# Shaping a minibinder against an MmyB-like ligand-binding domain

Target sequence: MTELGETLRQSPLGVALTGDTTRYTGPARSIGYRWFTDPEVRQLYPTEDHPFLSRVFASGLREIVTLRGSGSRAAHFADLLLAQSAEFRSVWDDHEVGIRPHEVKRFIHPEVGLLELSCQTLLDPYQSHHLLVYTAVPGSESYEKLQLLSVIGTQALR

Starting binder sequence: SKKEIEKAEKEIEKASKEFLEKATKYLGKKSKQKIVLQLDFIYDDKESDEIRKIRLGYYEQMFDEAVELVNEFDKANQ

The two are predicted to dock like this:
């Protein structure tokens, strides 16, 4: 479940794509938490995708709470979000569970605009480590944009 | 204990860094695709030390699986 995962590591191209998401502390280390508490994170994604992503993150958290129970870290995150976010309260009250994100991920980068990347997730047997593998094929627009980011990332500190 | 948790966190930090650096370098040379890697971790406060140590052993398996996944991507896009 990557929606509540805390980013442990990013490849250099990942940092160029989304910025350094390992810089956060506490609950903010989870992108699912930041989705509802930090309006800047939404700038990384097309506006038309935001309602679906809110459902993915909230339903993903509910799936983990169902599996791990009321004393879990996931339940604690749900309590924090219920206290802090009217949007989270509204989406959570729909009681959806485990909505899967799309296999193609769409990002907005301020220098290169929209990127569409295929994403696959590799899991350890206990599903505690998630390796996200984003790819762009040669000849695609996203490939060229990632190539530009690898150069820009080398020349500019972000 | 607090000290055991801190040691485990340092072990994860070291292993994850080595894993992602190795995977990034190898896959960047091997594949024709542009590849972005991100490693996420989901803490479970009920996880035993024994299970955590077993998970640290999975980085070599994850490397092999990542290589196979990228090989399949390259085949599918030929």
């Amino acid at each position: 479940m990557t929606e509540l995962g805390e980013t442990l590591r990013q490849s250099p191209l990942g940092v160029a794509l989304t910025g350094d998401t390992t810089r956060y502390t506490g609950p903010a280390r989870s992108i699912g938490y930041r989705w509802f508490t930090d309006p800047e994170v939404r700038q990384l994604y097309p506006t038309e995708d935001h309602p679906f992503l809110s459902r993915v993150f909230a339903s993903g958290l509910r799936e983990i709470v169902t599996l791990r129970g009321s004393g879990s870290r996931a339940a604690h995150f749900a309590d924090l979000l219920l206290a802090q976010s009217a949007e989270f309260r509204s989406v959570w009250d729909d009681h959806e569970v485990g909505i899967r994100p799309h296999e193609v991920k769409r990002f907005i980068h301020p220098e290169v605009g929209l990127l569409e990347l295929s994403c696959q997730t590799l899991l350890d047997p206990y599903q505690s480590h998630h390796l996200l593998v984003y790819t762009a094929v040669p000849g695609s627009e996203s490939y060229e944009k990632l190539q530009l980011l690898s150069v820009i990332g080398t020349q500019a500190l972000r | 204990s607090k000290k055991e948790i801190e040691k485990a966190e340092k072990e994860i930090e070291k292993a994850s860094k080595e894993f992602l650096e190795k995977a990034t370098k190898y896959l960047g040379k091997k594949s024709k695709q542009k590849i972005v890697l991100q490693l996420d971790f989901i803490y479970d406060d009920k996880e035993s030390d024994e299970i955590r140590k077993i998970r640290l052993g999975y980085y070599e398996q994850m490397f092999d699986e990542a290589v196979e996944l990228v090989n399949e991507f390259d085949k599918a896009n030929q």

The target comes from an Actinomycetes protein containing an MmyB-like transcription regulator ligand-binding domain. The binder has 78 residues, with a strand between two helices. That strand forms backbone hydrogen bonds with two stretches of the target, Glu6 to Ser11 and Ser128 to Ala136, while the helices add side-chain contacts nearby.

All structures and binding effects here are computed predictions, with no experimental measurements behind them. Each round makes substitutions in the best binder so far, called the reference.

## The strand and its flanking helices

Round 1 brings valine 36 to tyrosine and alanine 66 to phenylalanine. Together they hurt predicted binding badly. Binder Tyr36 trades target Leu13 and Leu146 for Gly14, Leu17 and Thr18, while binder Phe66 settles against target Leu131. Nearby, binder Lys34 loses its backbone hydrogen bond to target Ala136. The added bulk may unseat this end of the strand, though neither ring can be blamed alone.

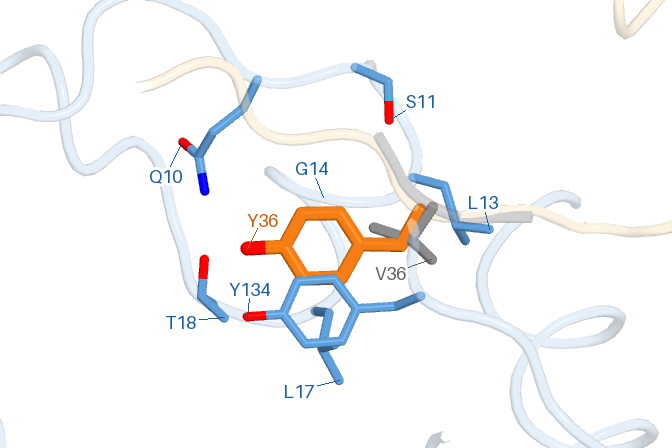
Valine 36 to tyrosine near target Leu13, Leu17 and Tyr134, with the old side chain gray, the new one orange and target residues blue. Here and below, any dashes link polar atoms that lie close in one sampled model; only those that persist from model to model count as bonds in the text.

Carrying glutamate 13 to lysine and asparagine 71 to aspartate, the round 2 binder is expected to attach about as firmly as the reference. Binder position 13 loses its salt bridge to target Arg9 but keeps a backbone hydrogen bond to it, so the charge pair seems dispensable. Binder position 71 has no lasting target contact either way.

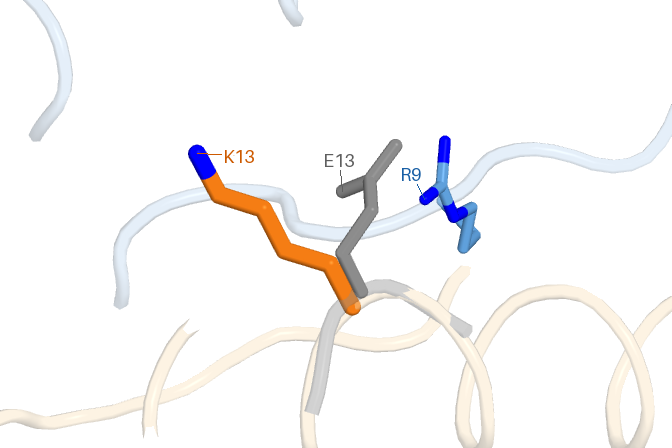
Glutamate 13 to lysine beside target Arg9.

Round 3 modifies the binder through tyrosine 58 to tryptophan and alanine 66 to glycine, and predicted affinity falls. The tryptophan meets target Asp124 and Pro125 as the tyrosine did, and the glycine only grazes target Leu122. Elsewhere, binder Leu39 leaves target His129. The contacts give no clear cause, although flexible glycine may weaken the second helix.

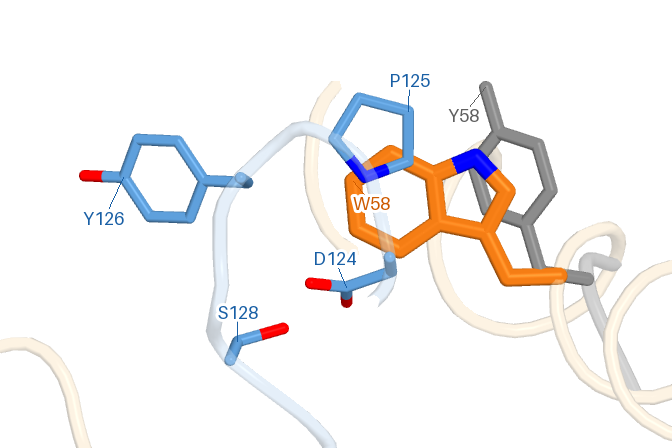
Tyrosine 58 to tryptophan near target Asp124, Pro125 and Tyr126.

In round 4, modelling glutamine 38 to leucine and aspartate 40 to threonine suggests essentially unchanged binding. Both original side chains hydrogen-bond to target Thr7, whereas their replacements simply rest against it. The backbone bonds to target Leu132 and His130 survive and may matter more.

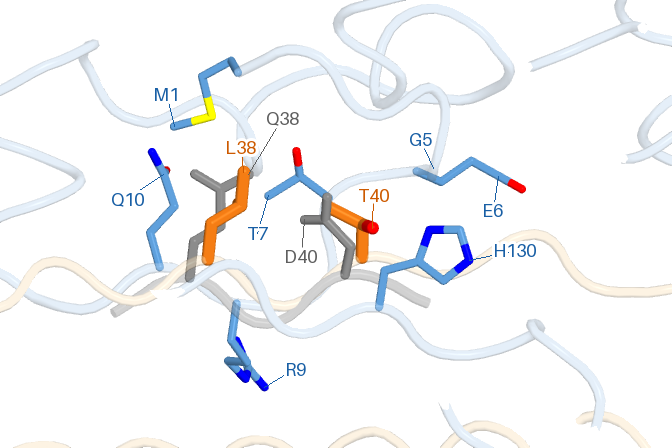
Glutamine 38 to leucine and aspartate 40 to threonine near target Glu6, Thr7 and His130.

Let's talk about round 5, leucine 37 to lysine and phenylalanine 41 to histidine. The pair is predicted to hurt binding severely. In the reference, the leucine lies against target Leu131 and Val133, and the phenylalanine against target Leu8, Ser128 and His129. The variant cannot be placed reliably, so its contacts are unknown. Putting charged or polar groups on this largely greasy surface is a plausible cause. The starting design remains the reference.

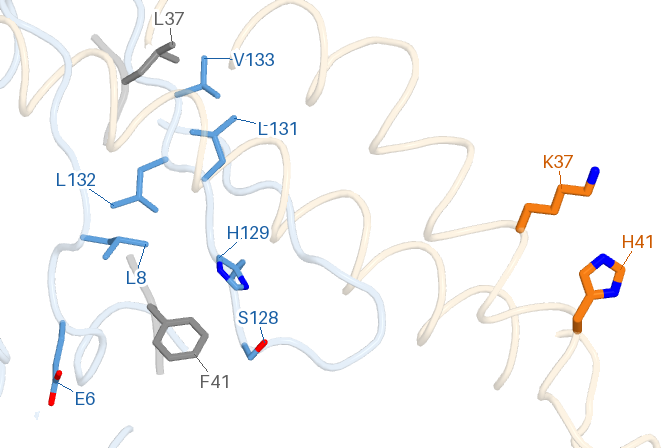
Leucine 37 to lysine and phenylalanine 41 to histidine, overlaid on the reference pose near target Leu8, Leu131 and Val133.

## The strand's entrance and the first helix

With glutamine 33 to histidine and valine 36 to methionine, the round 6 binder is expected to attach more firmly. Binder His33 gives up a hydrogen bond to target Thr135 but reaches target Pro138. Binder Met36 keeps target Leu13 and Tyr134, leaves Leu146, and adds Gly14, Leu17 and Leu117. A flexible chain may fit this hydrophobic patch more easily than tyrosine's rigid ring, but either substitution could explain the gain. Both enter the new reference.

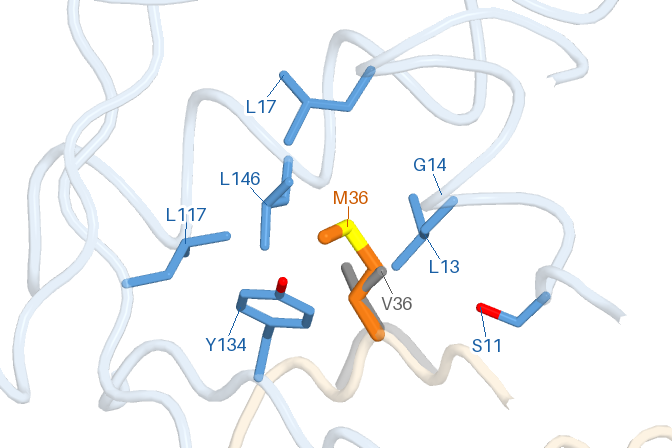
Valine 36 to methionine among target Leu13, Leu17, Leu117 and Tyr134.

Round 7 changes phenylalanine 19 to methionine and lysine 22 to methionine, and predicted affinity rises sharply. Where the phenylalanine touched target Leu131, binder Met19 also reaches target Leu123, Asp124 and His129. Binder position 22, previously without a stable contact, now brushes target Leu122 and Leu123.

The binder also shifts. Its first helix gives up packing at target Leu8 and Arg9, along with its Arg9 salt bridge, while binder Ala15 and Glu18 meet target Pro125. The two pliable, nonpolar chains may together let the helix settle against this target loop. Both are carried forward in the reference.

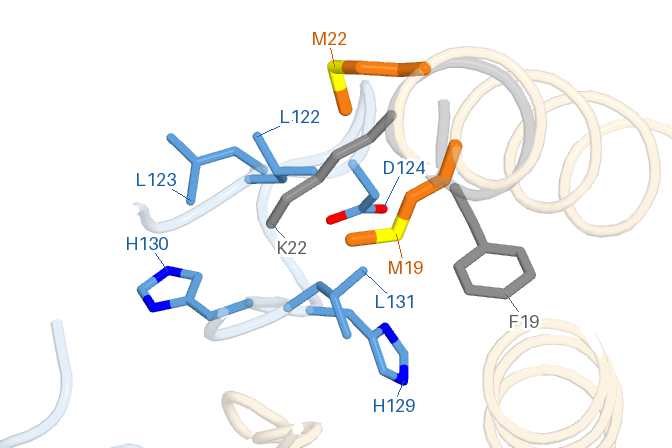
Phenylalanine 19 and lysine 22 to methionine near target Leu122, Leu123 and His129, with the old binder overlaid on the new pose.

For round 8, evaluating tyrosine 26 to phenylalanine and tyrosine 43 to glutamate suggests little change in predicted binding. Binder Phe26 keeps target Gln120, Leu122 and Val133 without needing a hydroxyl. Binder Glu43 forms a salt bridge with target Arg73 but sits near negatively charged target Glu6, so attraction and repulsion may cancel.

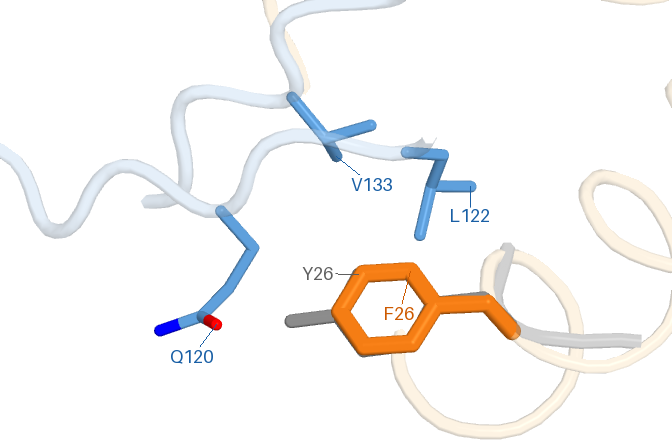
Tyrosine 26 to phenylalanine beside target Gln120, Leu122 and Val133.

Consider round 9, alanine 15 to threonine and tyrosine 26 to glutamate. These leave predicted binding about where it was. Binder Thr15 keeps target Pro125 but loses Tyr126. Binder Glu26 loses target Val133 and hydrogen-bonds to Gln120, perhaps making up for lost packing with a polar contact.

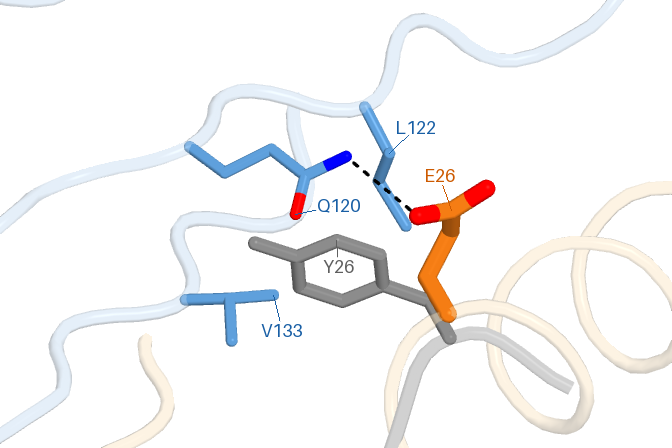
Tyrosine 26 to glutamate beside target Gln120, Leu122 and Val133.

## Along the strand and into the following loop

Carrying leucine 39 to tyrosine and aspartate 40 to glycine, the round 10 binder is predicted to hold with similar firmness. Binder Tyr39 adds a hydrogen bond to target His129, while the glycine gives up aspartate's contacts with target Glu6 and Thr7. Both positions keep their backbone bonds, again suggesting that strand pairing can accommodate different side chains.

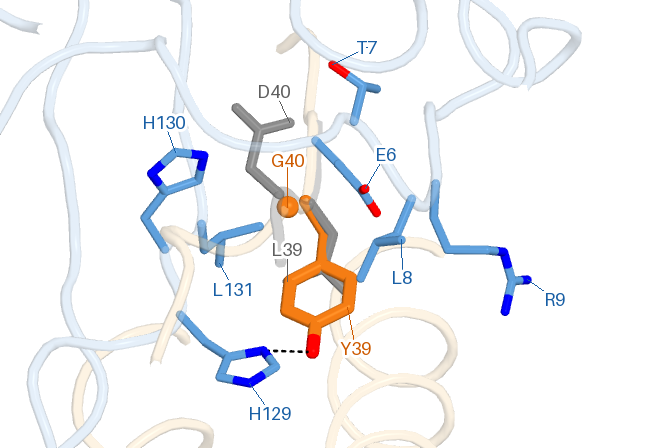
Leucine 39 to tyrosine and aspartate 40 to glycine near target Thr7, Leu8 and His129.

Round 11 modifies the binder through lysine 34 to glutamine and methionine 36 to valine, and computed affinity holds steady. The glutamine preserves lysine's contacts with target Tyr143, Leu146 and Gln147, plus the backbone bond to Ala136. The valine exchanges target Gly14, Leu17 and Leu117 for Leu146. Methionine's longer reach therefore looks optional in this reference.

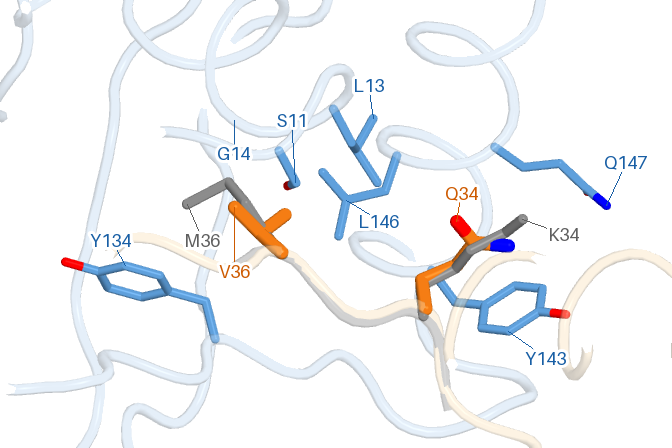
Lysine 34 to glutamine and methionine 36 to valine near target Leu13, Tyr143 and Leu146.

Modelling glutamate 21 to lysine with methionine 36 to valine in round 12 suggests much the same binding. Binder position 21 makes no persistent target contact with either charge, and the valine again sits against target Leu13, Tyr134 and Leu146. This is cleaner evidence that either hydrophobic side chain serves at binder position 36.

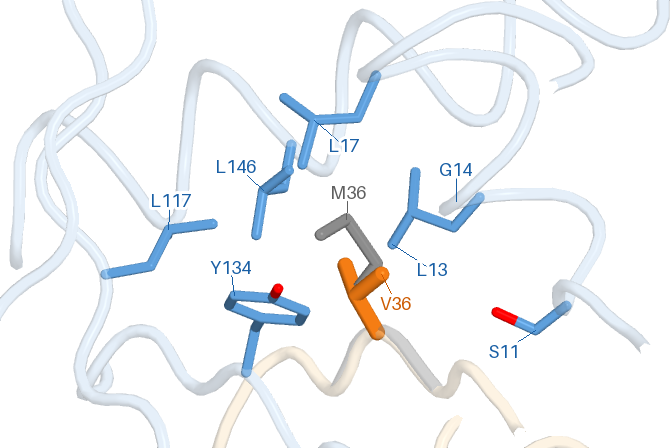
Methionine 36 to valine among target Leu13, Leu17, Tyr134 and Leu146.

Let's turn to round 13, lysine 30 to threonine and aspartate 45 to glutamate. They make little difference to predicted binding. Binder position 30 stays against target Thr135. The aspartate only skimmed target Arg73, whereas the longer glutamate lies against it and hydrogen-bonds to its backbone. The contacts do not explain why this brings no gain.

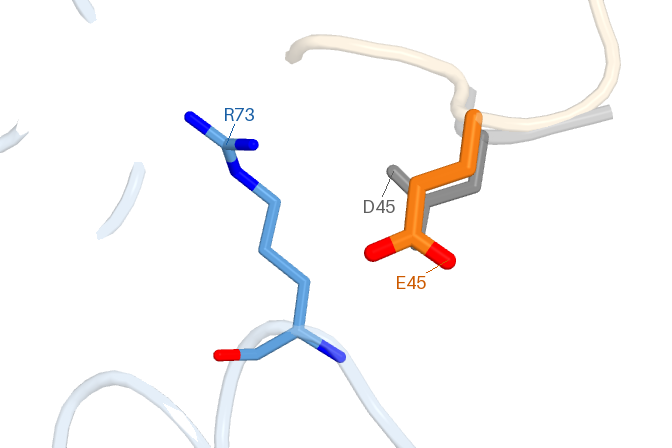
Aspartate 45 to glutamate beside target Arg73.

## The helix faces and the adjoining strand

With glutamate 18 to aspartate and tyrosine 59 to methionine, the round 14 binder is expected to attach far less firmly. The shorter aspartate no longer reaches target Pro125. The methionine keeps target His129 but loses tyrosine's packing and hydrogen bond with target Asp124. The binder shifts, its first helix leaving target Pro125 and Tyr126 and regaining earlier contacts with Arg9. This appears to undo much of round 7's rearrangement.

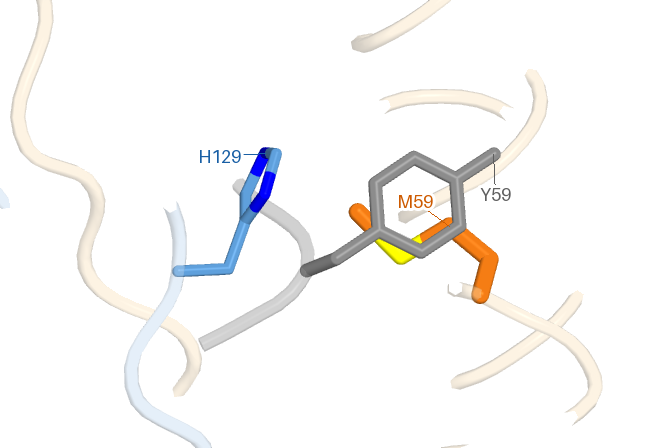
Tyrosine 59 to methionine beside target His129, with the old binder overlaid on the new pose.

Round 15 changes glutamate 11 to leucine and glutamine 38 to threonine, and predicted affinity stays roughly level. Binder position 11 only grazes target Tyr126 in either form. Binder Thr38 loses target Thr7 but retains its packing and backbone bond with Leu132. As in round 4, the side-chain hydrogen bond seems expendable.

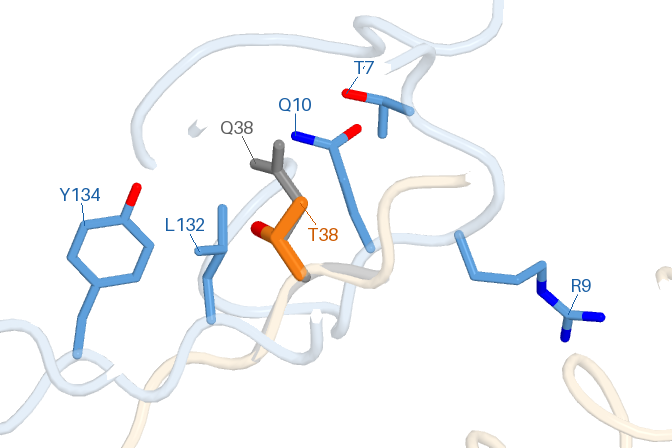
Glutamine 38 to threonine near target Thr7, Gln10 and Leu132.

In round 16, calculations on glutamate 18 to aspartate and phenylalanine 63 to tyrosine suggest essentially unchanged binding. Binder Tyr63 keeps target Arg9 and Leu131, and swaps packing at Gln10 and Ser11 for a hydrogen bond to the Ser11 backbone. The aspartate again loses target Pro125, this time without an overall penalty. That points to losing binder Tyr59 as the likelier problem in round 14, unless the new tyrosine compensates here.

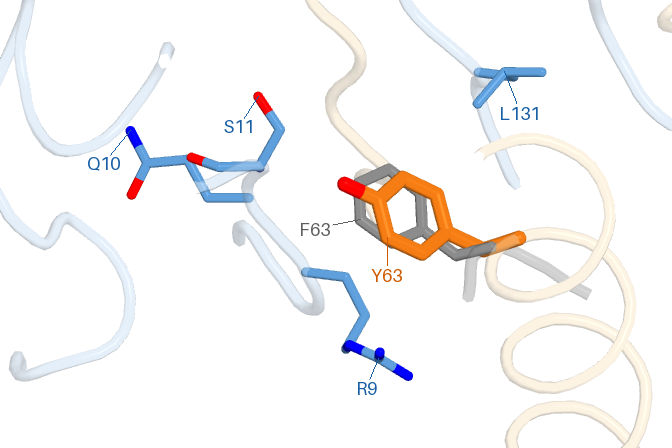
Phenylalanine 63 to tyrosine near target Arg9, Ser11 and Leu131.

Now take round 17, tyrosine 26 to methionine and arginine 55 to leucine. Predicted binding hardly moves. The methionine covers target Gln120, Leu122 and Val133 just as the tyrosine did, so a ring seems unnecessary. Binder position 55 trades target His129 for Tyr126 and Ser128, apparently an even exchange.

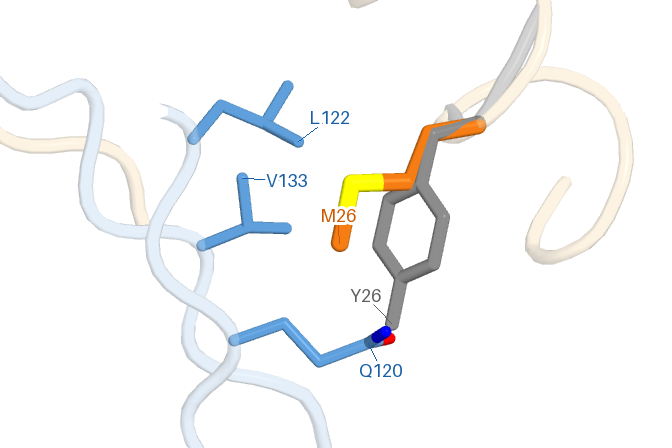
Tyrosine 26 to methionine beside target Gln120, Leu122 and Val133.

Carrying lysine 34 to arginine and methionine 36 to valine, the round 18 binder is expected to hold about as firmly as the reference. The arginine loses target Gln147 but keeps Tyr143, Leu146 and the backbone bond to Ala136. The valine resumes its familiar contacts with target Leu13, Tyr134 and Leu146. Both conservative changes seem to leave this end of the strand seated.

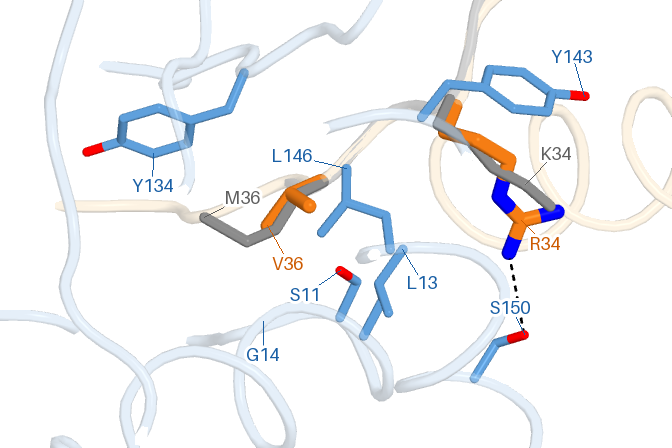
Lysine 34 to arginine and methionine 36 to valine near target Tyr134, Tyr143 and Leu146.

## The whole interface

The best design overall comes from round 7, and its predicted binding is far better than the starting binder's. It carries glutamine 33 to histidine, along with methionine in place of phenylalanine 19, lysine 22 and valine 36. Its interface is modelled with confidence.

Final binder sequence: SKKEIEKAEKEIEKASKEMLEMATKYLGKKSKHKIMLQLDFIYDDKESDEIRKIRLGYYEQMFDEAVELVNEFDKANQ

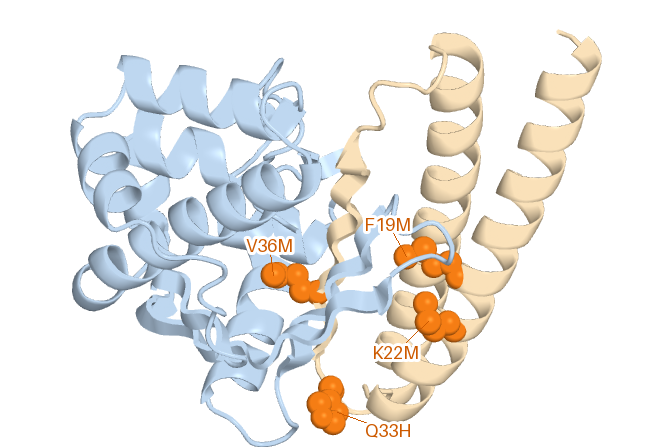
The final complex, with the target pale blue, the binder pale orange and side chains that differ from the start as orange spheres.

The predictions favor a binder whose strand, from position 34 to 42, stays paired with the target's backbone. On that strand, they favor methionine or valine at 36, facing target Leu13 and Tyr134, and keeping the hydrophobic binder residues Leu37 and Phe41. Binder position 34 accepts lysine, glutamine or arginine, and positions 38 and 40 can do without their hydrogen bonds to target Thr7. Binder His33 is worth retaining, though its own contribution is never isolated.

On the binder's helices, the predictions favor the methionine pair at 19 and 22, beside the target stretch from Leu122 to Leu131. They also favor tyrosine at binder position 59, where it can hydrogen-bond to target Asp124. Binder position 26 is permissive, accepting aromatic, flexible nonpolar or acidic side chains.

The combinations to avoid are bulky rings at binder positions 36 and 66, lysine at 37 with histidine at 41, tryptophan at 58 with glycine at 66, and methionine at 59 with aspartate at 18. Each is tested as a pair, so the predicted penalty belongs to the combination.